Target, a helix-turn-helix DNA binding domain protein: MNERAQFLVKYLADQHGIGITEDIAREDISTQVDRVAERMRIGRQAAKYYVTEDYLRKFGDFVANAIREAQAADPRRGLRAVPPAD

Starting nanobody, numbered sequentially along the chain: EVQLVESGGGLVQPGRSLTLSCAASGFTVSTVLAGWYRQAPGKQRELVAAIFQHITVYADSVKGRFTISRDNAKNSIYLQMNSLRPEDTALYYCAIKERDFFGGFPTTGEWYWGQGTQVTVSS

Co-folded model of the target and the binder:
Amino acid sequence: MNERAQFLVKYLADQHGIGITEDIAREDISTQVDRVAERMRIGRQAAKYYVTEDYLRKFGDFVANAIREAQAADPRRGLRAVPPAD
Amino acid sequence: EVQLVESGGGLVQPGRSLTLSCAASGFTVSTVLAGWYRQAPGKQRELVAAIFQHITVYADSVKGRFTISRDNAKNSIYLQMNSLRPEDTALYYCAIKERDFFGGFPTTGEWYWGQGTQVTVSS
Repeated sequence: MNERAQFLVKYLADQHGIGITEDIAREDISTQVDRVAERMRIGRQAAKYYVTEDYLRKFGDFVANAIREAQAADPRRGLRAVPPAD
Repeated sequence: EVQLVESGGGLVQPGRSLTLSCAASGFTVSTVLAGWYRQAPGKQRELVAAIFQHITVYADSVKGRFTISRDNAKNSIYLQMNSLRPEDTALYYCAIKERDFFGGFPTTGEWYWGQGTQVTVSS
């Protein structure tokens, strides 16, 4: 857990310039273990073996892309999300 | 039918605090990318804060003063605004989009926006 948390912290910082704490990384990894267990209908201990470094790279990229998407919501293109009609 | 209802705006003096709330219906907030945006008159809409899973980001101008949070039990997103300044005056919007990694099988949806809640910081 701590080693995987340290990996995610470093990956997000190095690859995407996103800084998080180890505590936040542990919470996110724990959530991902639960999601894997739920999706595969397996125990949490078994699900931990699926949350590999490769998994965390993909998860980190997904998180970073979500954040960039939020930052890129461009008001110049969309006047409002609930657009008024003229 | 997705609905977002913002509340908590108002007129306050500089240095005071406000908490904005965004109640979602028709969506489960635990599986969303959520953010607060603001637009002042004559300016472009800007991201104030966003949350995805347990990861948060903030605009530099609000870092250390504002905190975004999510309450899954209440299906709500919050923005705690401390040490308010006149330049924080704007219409604040809640926005959400479904983005779920789902154990390696990601899903994504469309953006939904609230109507906005006015925050005015003035003497």

All structures and binding outcomes here were predicted by computation, and none was measured.

The first design changed the binder's glycine 104 to isoleucine in CDR3, where the glycine only grazed target Tyr55. The model returned impaired binding, so the starting nanobody remained the parent, meaning the best design so far. Ile104 found no stable contact, the binder shifted, and its Arg99 lost a hydrogen bond to the backbone of target Phe62. The loop may need glycine's flexibility here.

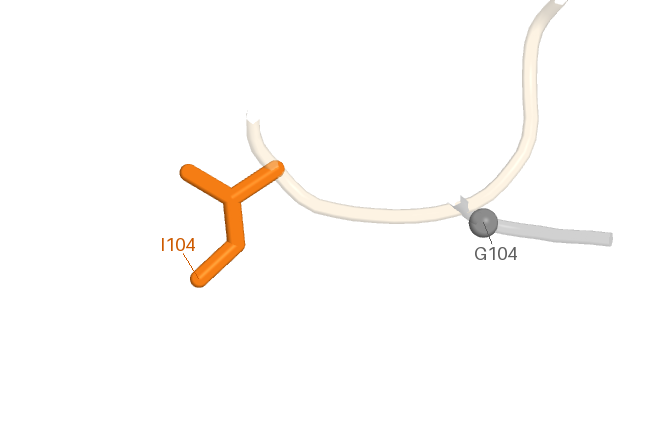
Glycine 104 to isoleucine, with the old binder overlaid on the new pose; old side chains are gray, new ones orange, and target residues, when near enough to draw, blue. Only one of the repeated predictions is pictured each time, with dashes for its possible hydrogen bonds; the description keeps to bonds found in a majority of the models.

Next came lysine 97 to arginine in CDR3. The lysine lay against target Glu69 and formed a salt bridge with it. After the change, the binder was predicted to hold on about as tightly as the parent, which was kept. Arg97 preserved the bridge, suggesting that either positive side chain could serve, although binder Arg99 again lost its bond to the target backbone.

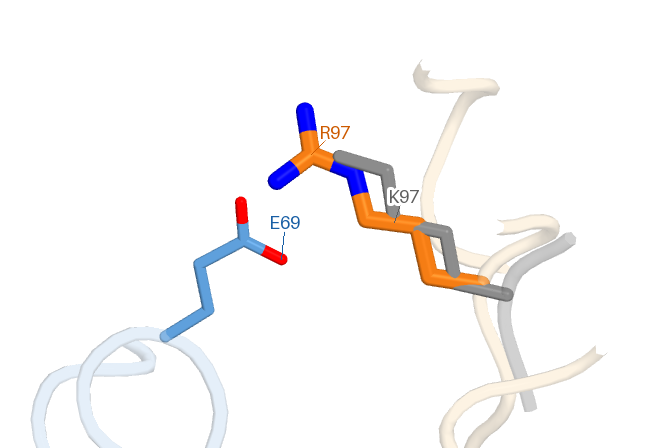
Lysine 97 to arginine, with target Glu69.

A CDR2 design combined histidine 54 to lysine with isoleucine 55 to threonine. His54 touched target Glu27 and hydrogen-bonded to Asp28 through both backbone and side chain, while Ile55 touched target Ile20. With both introduced, binding was expected to weaken, and the pair was dropped. Lys54 kept its neighbors but lost the side-chain hydrogen bond. Thr55 touched target Ile20 and Val63 and bonded to Asp28, which apparently could not make up for losing histidine's bond, isoleucine's nonpolar bulk, or both.

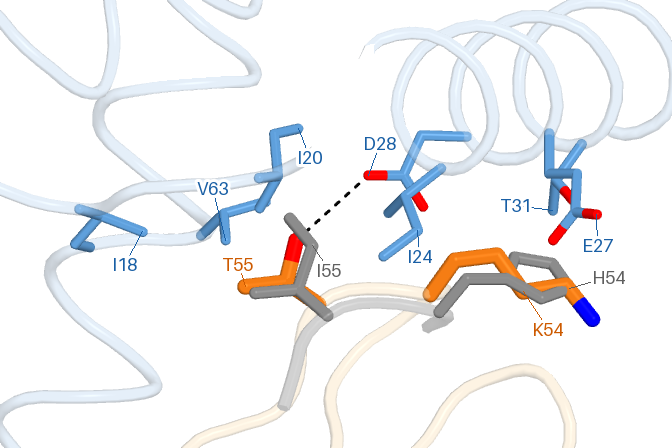
Histidine 54 to lysine and isoleucine 55 to threonine, with target Ile20, Glu27, Asp28 and Val63.

Phenylalanine 101 to alanine was paired with tryptophan 111 to tyrosine, both in CDR3. Phe101 nestled among target Tyr55, Lys58, Phe59 and Phe62, and Trp111 rested on target Glu69 and Ala70. The predicted outcome was a large loss of binding, and neither change was kept. The binder could not be placed reliably, leaving no contacts to interpret. Removing a ring from an aromatic cluster was a plausible cause, but the tryptophan change may have contributed.

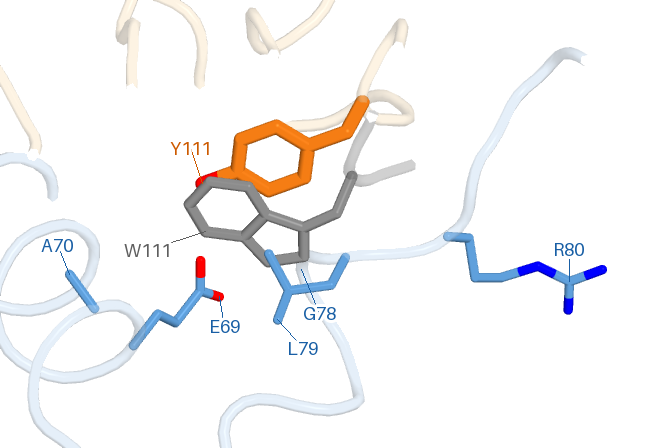
Tryptophan 111 to tyrosine, with target Glu69, Ala70 and Leu79.

Proline 106 to tyrosine replaced a CDR3 residue that leaned on target Phe62. Modelled binding was essentially unaltered, and the parent stayed. Tyr106 met the same phenylalanine, while binder Arg99 lost its bond to the target backbone and binder Phe102 left target Arg35. The larger ring seemed to offer no net benefit.

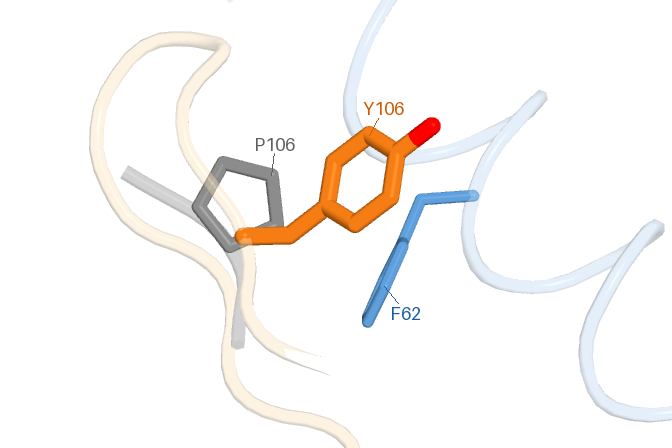
Proline 106 to tyrosine, with target Phe62.

In CDR1, leucine 33 to alanine shortened a side chain that covered target Ala66 and Ala70. Afterward, the binder was predicted to hold on more loosely than the parent, so leucine stayed. Ala33 only just reached Ala66, although binder Tyr37 now settled against Ala70. Those small target residues probably need a longer nonpolar partner to close the gap.

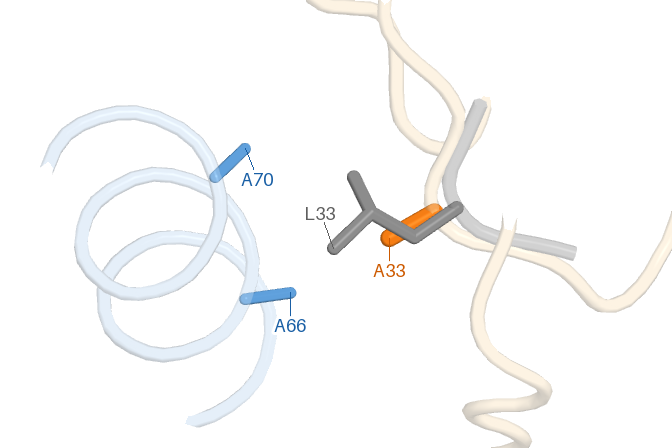
Leucine 33 to alanine, with target Ala66 and Ala70.

Another design joined phenylalanine 101 to methionine with glycine 103 to phenylalanine. Phe101 occupied the aromatic cluster, while its CDR3 neighbor Gly103 merely brushed target Gln32, Arg35, Val36 and Tyr55. With these introduced, binding was expected to stay about the same, and the parent was retained. Met101 kept the ring's partners, and Phe103 reached target Met40 and Tyr50. Binder Arg99 and Phe102 lost the same contacts as in the Tyr106 design. Methionine may be an adequate hydrophobic substitute, or a gain at one position may have hidden a loss at the other.

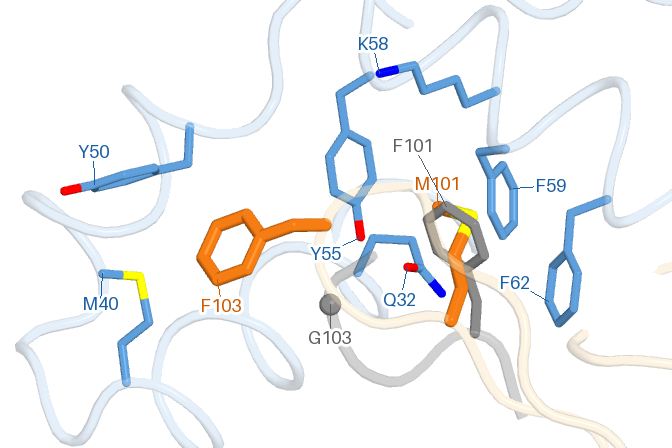
Phenylalanine 101 to methionine and glycine 103 to phenylalanine, with target Met40, Tyr50, Tyr55, Phe59 and Phe62.

Phenylalanine 105 to serine removed a CDR3 ring that lay against target Arg39. The computed outcome was no real change in binding, and the serine was not adopted. Ser105 had no lasting contact with the target, which suggested that the ring had contributed little.

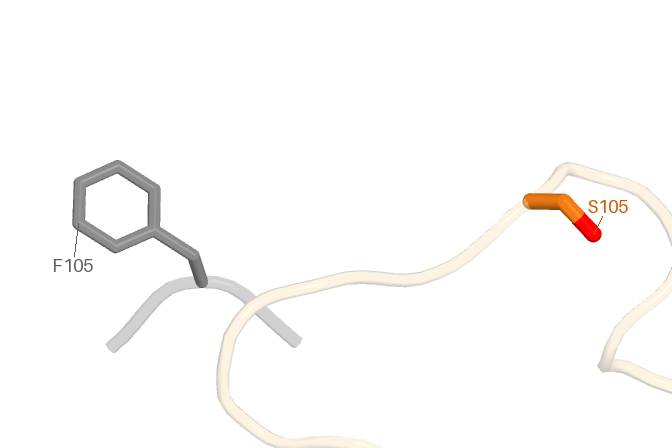
Phenylalanine 105 to serine, with the old binder overlaid on the new pose.

Arginine 99 to alanine came together with glycine 103 to leucine. Arg99 touched target Phe62 and Ala66, bonded to the Phe62 backbone and formed a salt bridge with Glu69, whereas Gly103 made only glancing contacts. The model returned improved binding, and this design became the parent. Ala99 still touched Phe62, and Leu103 settled against target Tyr50 and Tyr55. The added hydrophobic contact may have outweighed the lost polar interactions, but neither change was tried alone, so the credit belongs to the pair.

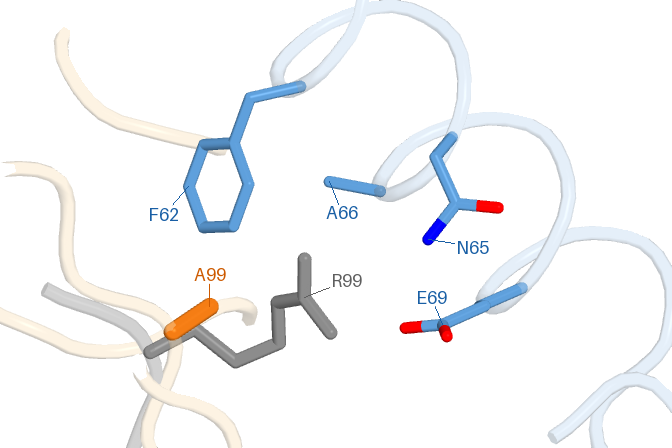
Arginine 99 to alanine, with target Phe62, Ala66 and Glu69.

On that parent, phenylalanine 101 to glutamine replaced the ring lying among target Tyr55, Lys58, Phe59 and Phe62. After this change, the predicted grip was looser than the parent's, and phenylalanine stayed. Gln101 hydrogen-bonded to target Gln32 and Tyr55 and still touched Phe59 and Phe62, but the binder shifted, taking its Trp111 and Trp113 off target Ala73. The new hydrogen bonds probably could not repay the loss of a buried nonpolar surface.

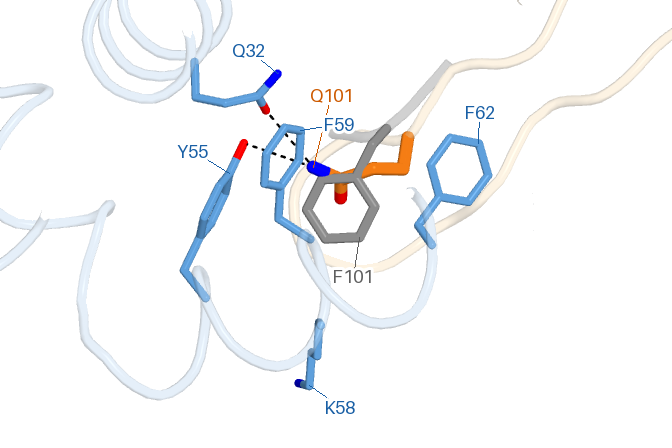
Phenylalanine 101 to glutamine, with target Gln32, Tyr55, Phe59 and Phe62.

Alanine 50 to glycine removed a CDR2 methyl group at the edge of contact with target Ala70. With glycine introduced, binding was expected to weaken, and the change was discarded. Gly50 had no consistent target partner. So faint a contact hardly explained the result, though glycine may have loosened the strand supporting CDR2.

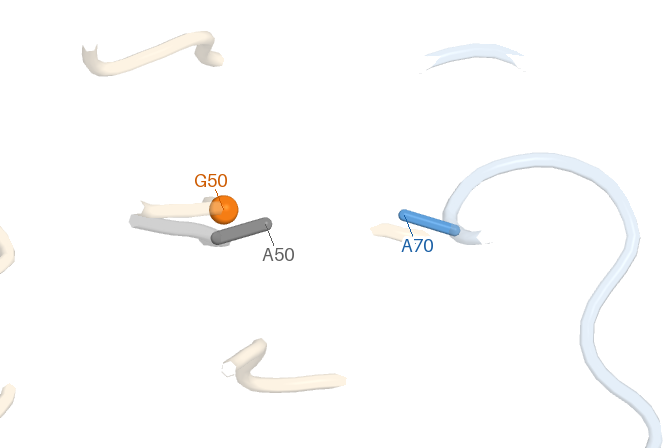
Alanine 50 to glycine, with target Ala70.

Glutamine 53 to arginine altered a CDR2 residue that rested on target Phe59. The predicted outcome was a loss of binding, and the parent stood. Arg53 gave up that contact and sat near target Arg35, where the positive charges likely repelled each other.

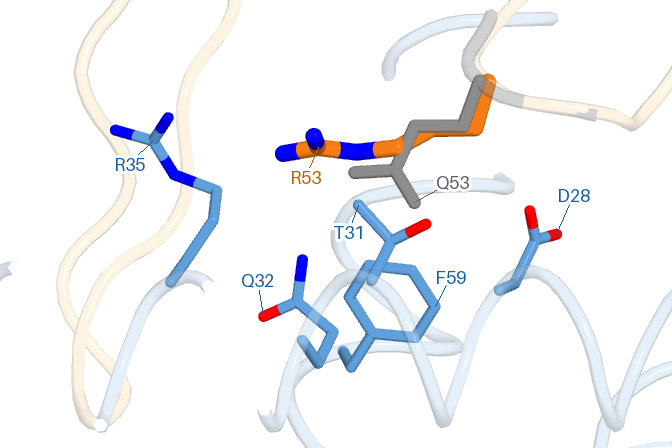
Glutamine 53 to arginine, with target Asp28, Arg35 and Phe59.

Next door, phenylalanine 52 to valine replaced a ring that contacted target Phe62, Val63 and Ala66. The model returned greatly improved binding, making this the new parent. Val52 still met Phe62 and Ala66. Binder Gln53 now reached target Phe62, and the backbone of binder Phe101 hydrogen-bonded to target Gln32 and Arg35, although binder Asp100 lost a salt bridge to target Arg39. The ring may have been too bulky against this helix, with valine filling the space while letting the neighboring loops seat better.

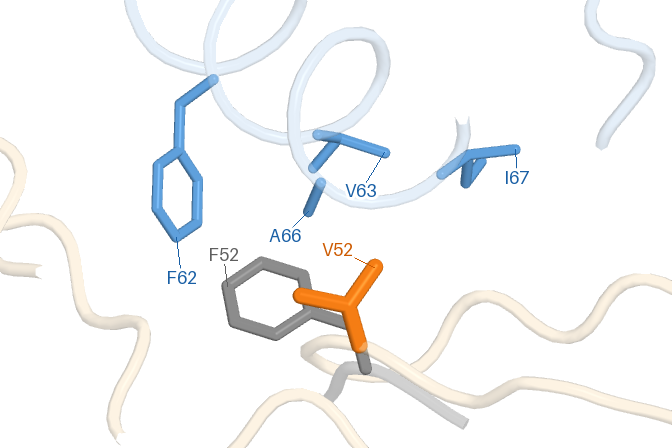
Phenylalanine 52 to valine, with target Phe62, Val63, Ala66 and Ile67.

Phenylalanine 101 to serine followed, at a residue that now made those backbone bonds as well as filling the aromatic cluster. Afterward, the binder was predicted to hold on far more loosely than the parent, which was kept. Ser101 made no stable contact, the pose moved, and binder Leu103 lost contacts with target Val36 and Tyr55. Binder Phe105 moved onto target Phe59 and Phe62, apparently a poor replacement for a large hydrophobic anchor at 101.

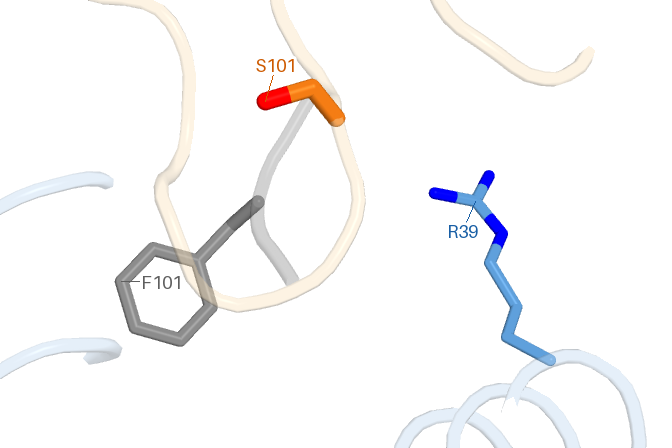
Phenylalanine 101 to serine, with target Arg39 and the old binder overlaid on the new pose.

Glutamine 53 to glutamate put a negative charge where the amide had touched target Phe59 and Phe62. With it introduced, binding was expected to improve, and the design became the parent. Glu53 stayed against Phe59 and formed a salt bridge with target Arg35. Binder Asp100 regained its bridge to target Arg39, while binder Phe101 lost its bond to target Gln32. Attraction to Arg35 seemed to outweigh repulsion from nearby target Asp28, which also fit the opposite result with arginine here.

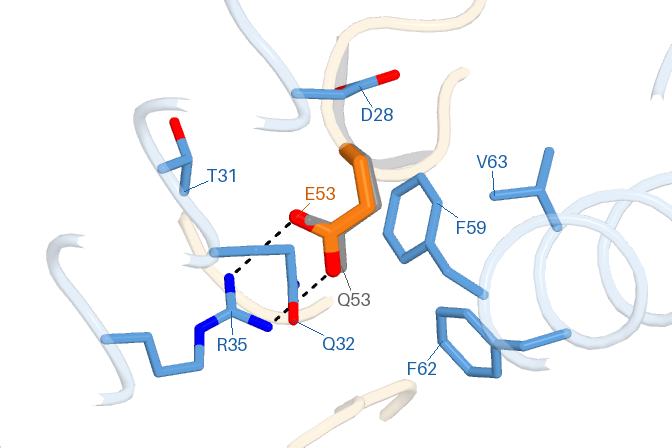
Glutamine 53 to glutamate, with target Asp28, Arg35, Phe59 and Phe62.

Valine 52 to alanine was then combined with phenylalanine 102 to glycine. Val52 in this parent touched target Phe62, Val63 and Ala66, and Phe102 in CDR3 lay across target Arg35, Val36 and Arg39. The computed outcome was a large loss of binding, and both changes were dropped. The pose shifted, Ala52 met target Ile67 instead, and Gly102 only skimmed Arg39. Target Arg35 also lost its salt bridge to binder Asp100 and its hydrogen bond to binder Phe101. Either truncation, or both, could have removed packing that held the loops in place.

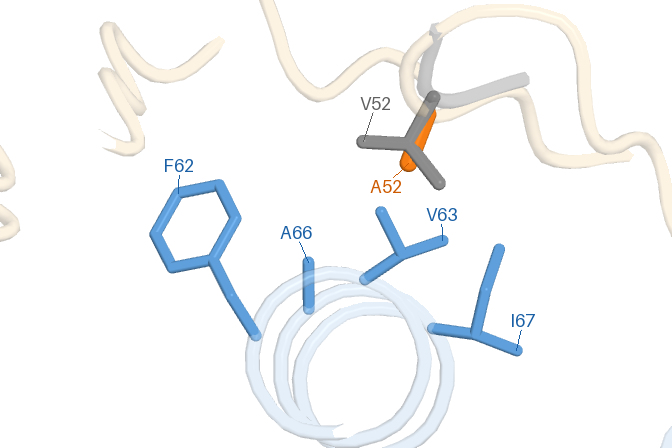
Valine 52 to alanine, with target Phe62, Val63, Ala66 and Ile67.

The best design overall carried phenylalanine 52 to valine, glutamine 53 to glutamate, arginine 99 to alanine and glycine 103 to leucine. It was predicted to bind far better than the starting nanobody, with a confidently modelled interface.

Its sequence: EVQLVESGGGLVQPGRSLTLSCAASGFTVSTVLAGWYRQAPGKQRELVAAIVEHITVYADSVKGRFTISRDNAKNSIYLQMNSLRPEDTALYYCAIKEADFFLGFPTTGEWYWGQGTQVTVSS

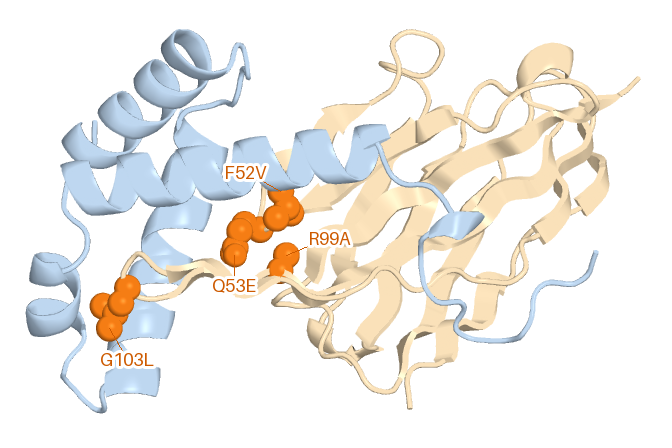
The whole final complex, with the target pale blue, the binder pale orange and the side chains that differ from the start as orange spheres.

For this target, the predictions favored well-fitted hydrophobic side chains along the helix running through its Tyr55, Phe59, Phe62, Ala66 and Ala70. On the binder, that meant a large nonpolar anchor at 101, leucine at 33 and a compact valine at 52. Leucine at 103, reaching target Val36, Met40 and Tyr50, was favored together with alanine at 99. Around this core, the preferred design set its acidic Glu53 and Asp100 against the target's Arg35 and Arg39 patch, a positive residue at 97 against target Glu69, and His54 against target Asp28. Binder positions 105 and 106 tolerated the substitutions tried.

The predictions argued against a small or polar residue at binder position 101, a positive charge at 53, a bulky ring at 52, trimming 33 or 50, and isoleucine in place of Gly104. The binder's His54, Ile55, Phe102 and Trp111 also looked worth keeping, though each was only changed as part of a pair.